# Editing a minibinder against a Prevotella DUF4286 protein

The target was a DUF4286 domain-containing protein from an unclassified Prevotella. The site lay mostly across its β-strands and their adjoining loops, and a 94-residue minibinder met it mainly with its first helix and second strand.

Target sequence: MILLNTSFHLDSVLRDEFLSWINDVYKPAISSSGNFSDFLFARILEEVGQGVDAYCFQCRSASESDAKDWRDNAGVKLMSSFARRFPERVVYFTTLMEIL

Starting binder: GDLEVVVPLPTDVSPDDQLVRVYNEQTVPTYDEDGNVVGTLRIKISFDGEPLAFWTFYQVAILKIMRAAQDGDYDIEVTLDRDAGTLRARATRR

Nothing was assayed: all structures and effects on binding were a model's predictions. Each step made one edit to the working design, the best binder up to that point, and was judged against it.

## The second strand and a nearby loop

The first step, E33G, performed about as well in silico as the starting design. Binder E33 sat in a loop and only grazed target P87, while the glycine only grazed target E88. Contacts from binder Y31 and G35 to target R84 disappeared, as did that from binder L52 to target M97, suggesting that these were dispensable. The edit was not kept.

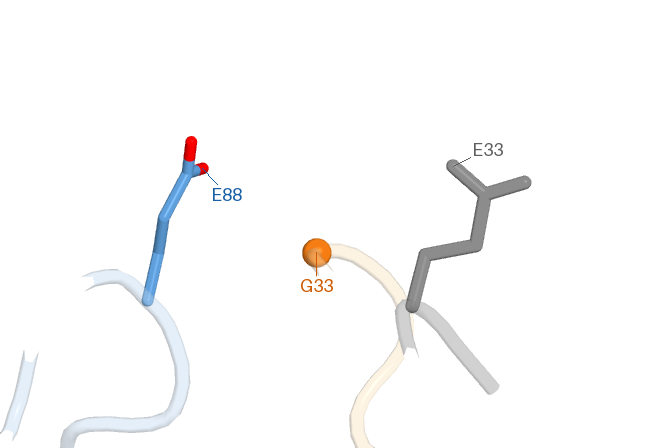
E33G near target E88, with the old binder laid onto the new pose, the old residue in gray, the new in orange and the target in blue. Only one of the repeated predictions is pictured each time, with dashes for its possible hydrogen bonds; only those that persist from model to model count as bonds in the text.

L19F also made no appreciable difference in silico and was set aside. In the binder's second strand, leucine and phenylalanine both lay against target L100 and formed a backbone hydrogen bond with it. Such a bond needs no particular side chain, which may explain why another hydrophobic residue served equally well.

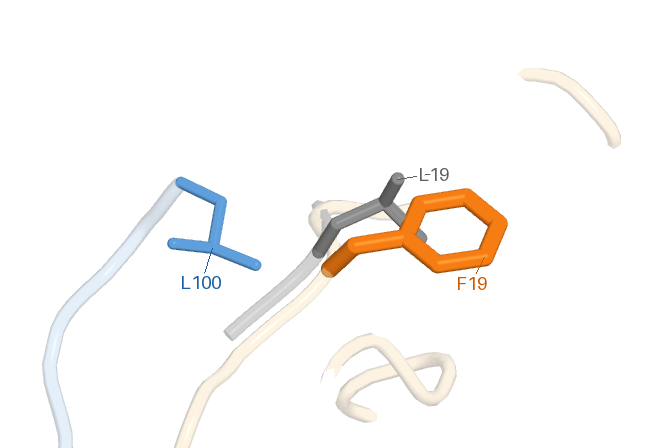
L19F beside target L100.

## The helix across the target's sheet

With L52V, the binder underperformed the working design in silico. Binder L52 had reached from the helix to target L3 and M97, whereas valine made no lasting contact. It was probably too short to cover this hydrophobic patch, and its β-branched shape is also less suited to a helix.

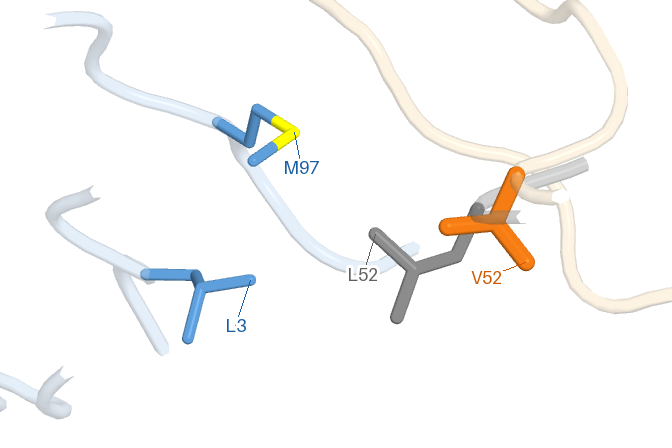
L52V with target L3 and M97.

R67L came out roughly level with the working design in silico. Farther along the helix, binder R67 had formed a salt bridge with target D11, hydrogen-bonded to target H9 and the E88 backbone, and rested against target H9 and R89. Leucine retained only the packing on H9. New packing elsewhere, including binder L63 against target V48, may have compensated, or the polar bonds may have been worth little in competition with water. Arginine stayed.

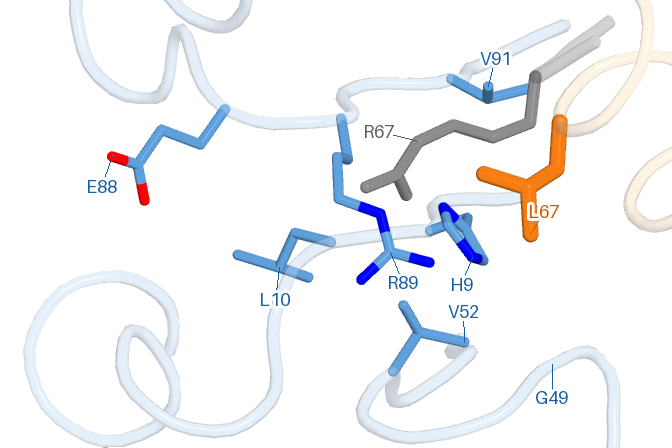
R67L among target H9, E88, R89 and V91.

The next step, L63Q, underperformed in silico. Binder L63 had spread from the helix over target S7, F8, H9 and F93, but glutamine touched only H9. Neighboring binder residues Q59 and R67 also lost some packing. A polar amide seemed a poor substitute for a nonpolar side chain fitted against the sheet.

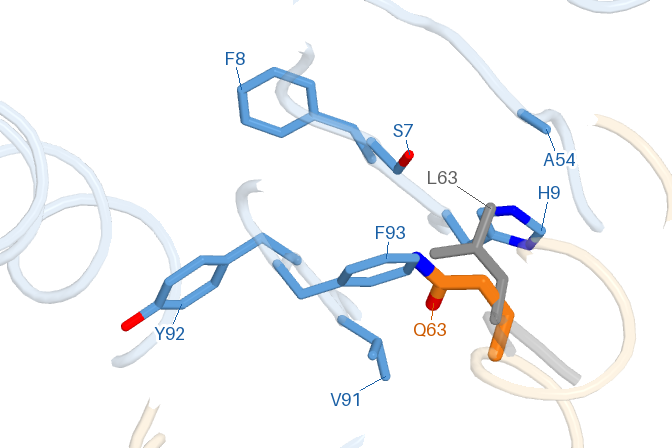
L63Q facing target S7, F8, H9 and F93.

I62R underperformed the working design by a wide margin in silico. Binder I62 had packed against target F93. Arginine preserved that contact and added a hydrogen bond to target T95, while packing elsewhere was both gained and lost. The likely cost was placing a long, charged side chain beside a hydrophobic part of the interface, which a new hydrogen bond need not repay.

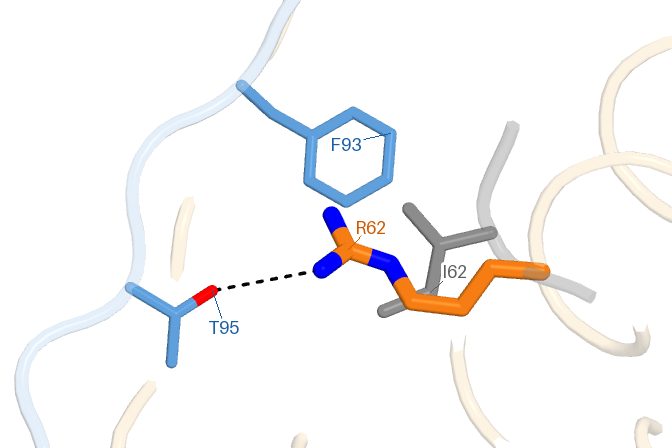
I62R with target F93 and T95.

## The rim loop and the hydrophobic patch

E33N left performance in silico essentially unchanged and was not adopted. The binder's glutamate had skimmed target P87, and asparagine skimmed target P87 and E88. Together with the glycine result, this suggested that the charge at this peripheral position mattered little.

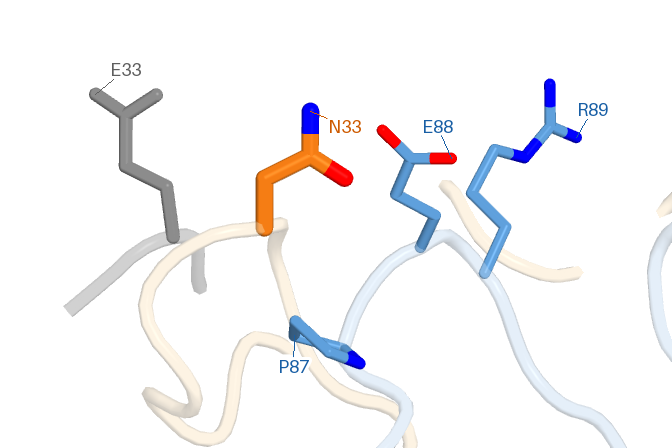
E33N near target P87, E88 and R89.

Back on the helix, W55F about matched the working design in silico. Binder W55 had covered target F93, T95 and M97. Phenylalanine held on to T95 and M97 and met target N5, while binder Q59 picked up a contact with target F93. A smaller aromatic ring appeared sufficient, but it brought no advantage, so tryptophan remained.

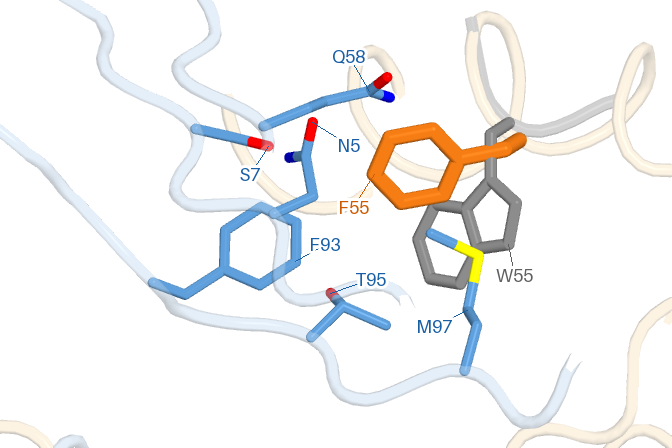
W55F over target N5, F93, T95 and M97.

## Behind the binding surface

L80V outperformed the working design in silico and was carried forward. The position lay in the binder's fourth strand, where neither leucine nor valine kept up any contact with the target. Elsewhere, binder Q18 gained a hydrogen bond to the backbone of target L100, binder Q59 gained packing on target F93, and binder L52 lost touch with target M97. Valine favors strands and might have adjusted the fold beneath the interface, but the contacts did not establish a cause.

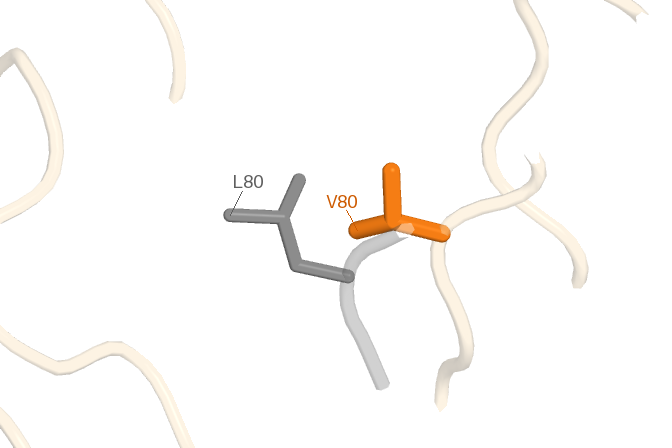
L80V in the binder, with no target residue close enough to be drawn.

## Polar and nonpolar contacts along the helix

R67E underperformed the new working design in silico. The binder's arginine had paired with target D11 and packed against target H9, R89 and V91. Glutamate still hydrogen-bonded to H9 and formed a salt bridge with R89, but gave up the D11 pairing and the packing on R89 and V91. Since leucine had been tolerated without these, the likelier problem was bringing a negative charge near target D11 and E88.

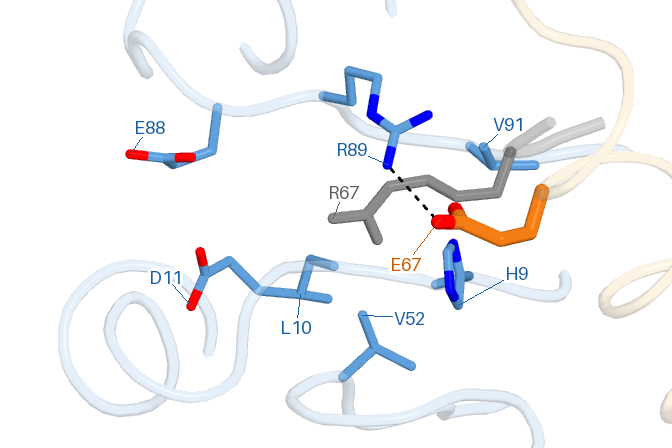
R67E among target H9, D11, E88, R89 and V91.

The I62W variant underperformed heavily in silico. Like isoleucine, tryptophan lay against target F93, but binder Q59 lost its packing on target I44 and F93, and binder V28 parted from target Y92. The bulky ring may have crowded its surroundings. With arginine also faring badly, excess size offered a common explanation at this position.

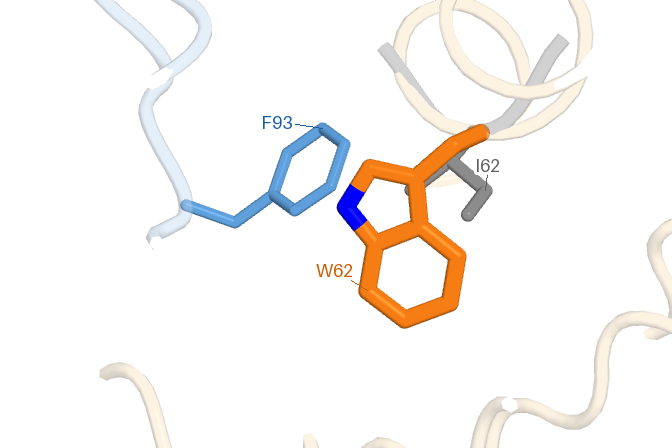
I62W against target F93.

W55S underperformed the working design in silico. Serine kept none of the tryptophan's contacts with target F93, T95 and M97. Binder F54 came to rest on target L3 and M97, and binder P51 on target L100, apparently without making up the loss. Alongside the tolerated phenylalanine, this pointed to a need for a broad nonpolar surface at binder position 55.

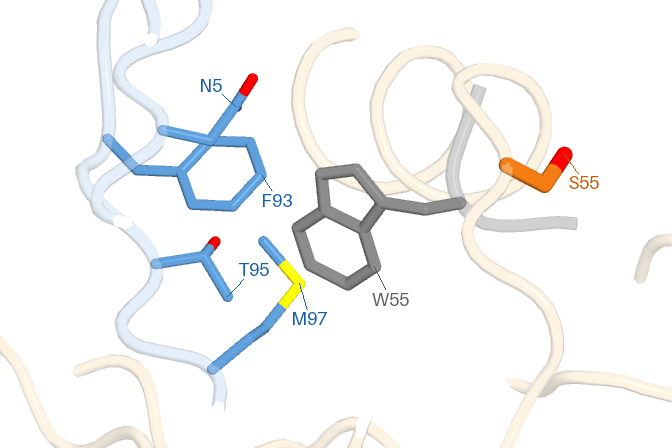
W55S with target N5, F93, T95 and M97.

With Q59W, the design underperformed severely in silico. From the middle of the helix, binder Q59 had hydrogen-bonded to target N5 and S7 while packing on target S7, I44 and F93. Tryptophan preserved the packing but lost the hydrogen bonds, and binder L63 came away from target F93. Either bulk or the missing polar partnership could have been responsible.

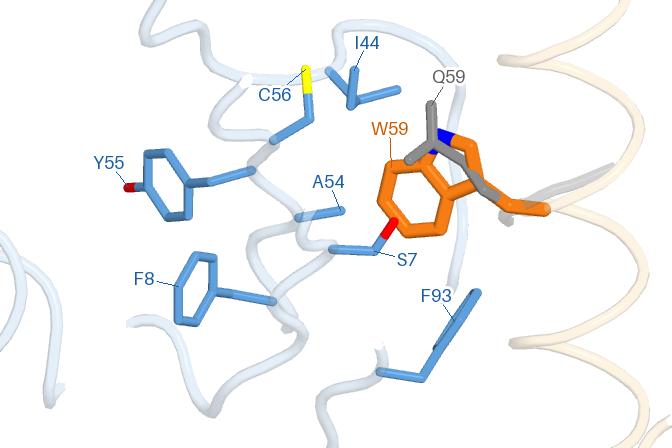
Q59W among target S7, I44, C56 and F93.

T56I, also in the helix, underperformed in silico. In the working design, binder T56 only brushed target I44, and isoleucine brushed target I44 and E46. Binder G35 lost its bond to target R84, and binder R67 its packing on target V91. Both losses had been tolerated earlier, so the contacts left this result largely unexplained.

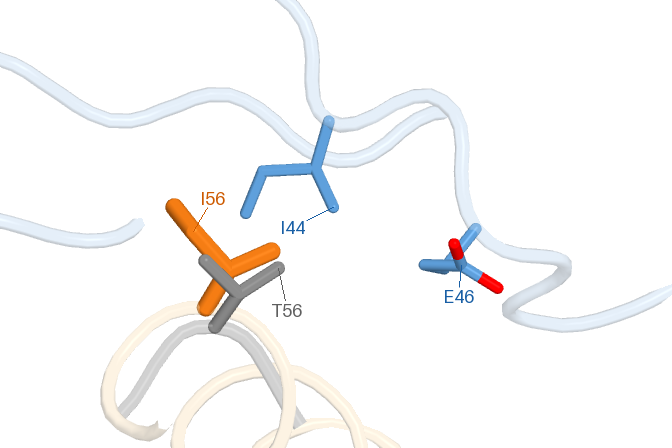
T56I near target I44 and E46.

Q59L underperformed the working design by a large margin in silico. Leucine still packed on target I44 and F93 but could not reproduce the glutamine's hydrogen bonds to target N5 and S7. Because leucine is close to glutamine in size, bulk alone could not account for both edits here. More plausibly, each covered polar target groups without offering them a partner.

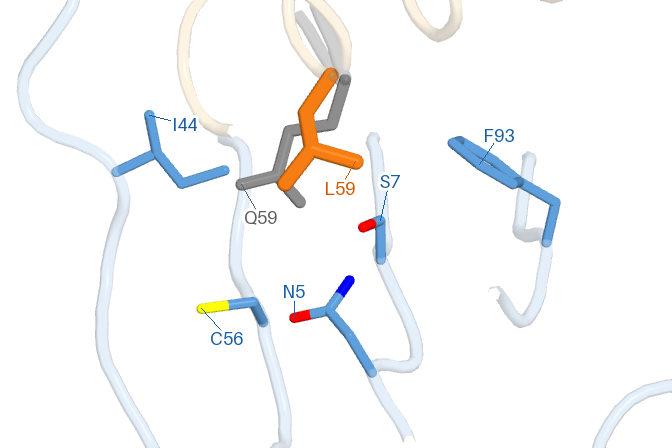
Q59L facing target N5, S7, I44 and F93.

## Beside the target's C-terminus

Q18E outperformed the working design in silico and was kept. In the loop before the second strand, binder Q18 had packed on target I99 and hydrogen-bonded to the backbone of target L100. Glutamate retained the packing and exchanged that bond for a salt bridge with target R60. Binder V20 also gained contact with target I99, while binder Y31 and G35 lost contacts with target A83 and R84, respectively. The predicted gain probably came from adding a complementary charge with almost no change in shape.

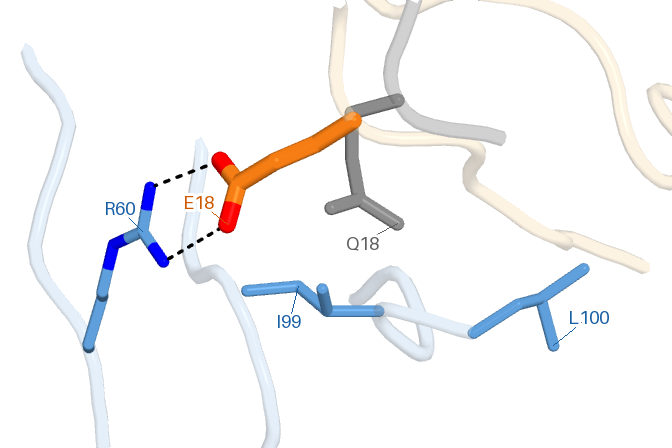
Q18E with target R60, I99 and L100.

## The interface as a whole

The best design overall carried L80V and Q18E. It outperformed the starting binder in silico, and its interface was predicted with confidence.

Final binder: GDLEVVVPLPTDVSPDDELVRVYNEQTVPTYDEDGNVVGTLRIKISFDGEPLAFWTFYQVAILKIMRAAQDGDYDIEVTVDRDAGTLRARATRR

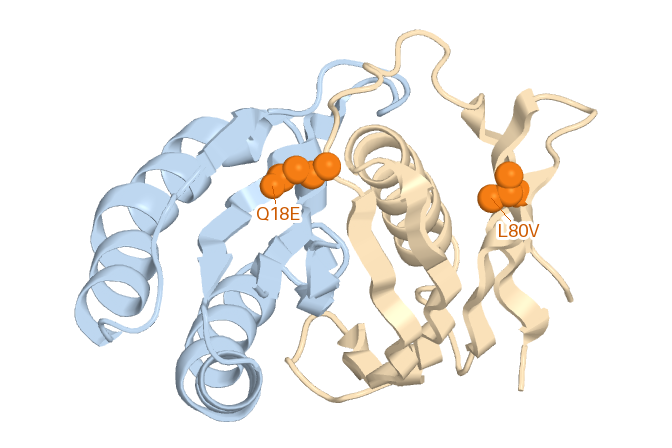
The final complex, with the target in pale blue, the binder in pale orange and the changed side chains, E18 and V80, as orange spheres.

The predictions favored a helix that laid hydrophobic side chains across the target's sheet: leucine at binder position 52 to reach target L3, an aromatic ring at 55 over target T95 and M97, and isoleucine at 62 and leucine at 63 against target F93. Amid these, they favored glutamine at 59 to satisfy target N5 and S7. At the edge, where the binder's second strand paired with the backbone of target E98 and L100, they preferred glutamate at binder position 18, opposite target R60. Valine was preferred at binder position 80, for reasons that remained unclear.

Binder positions 19 and 33 tolerated the edits tried, and 67 accepted arginine or leucine. The predictions argued against shortening 52, shrinking 55 to serine, making 63 polar, and placing isoleucine at 56 or an acid at 67. They argued most strongly against large side chains at 62 and hydrophobic replacements for the glutamine at 59.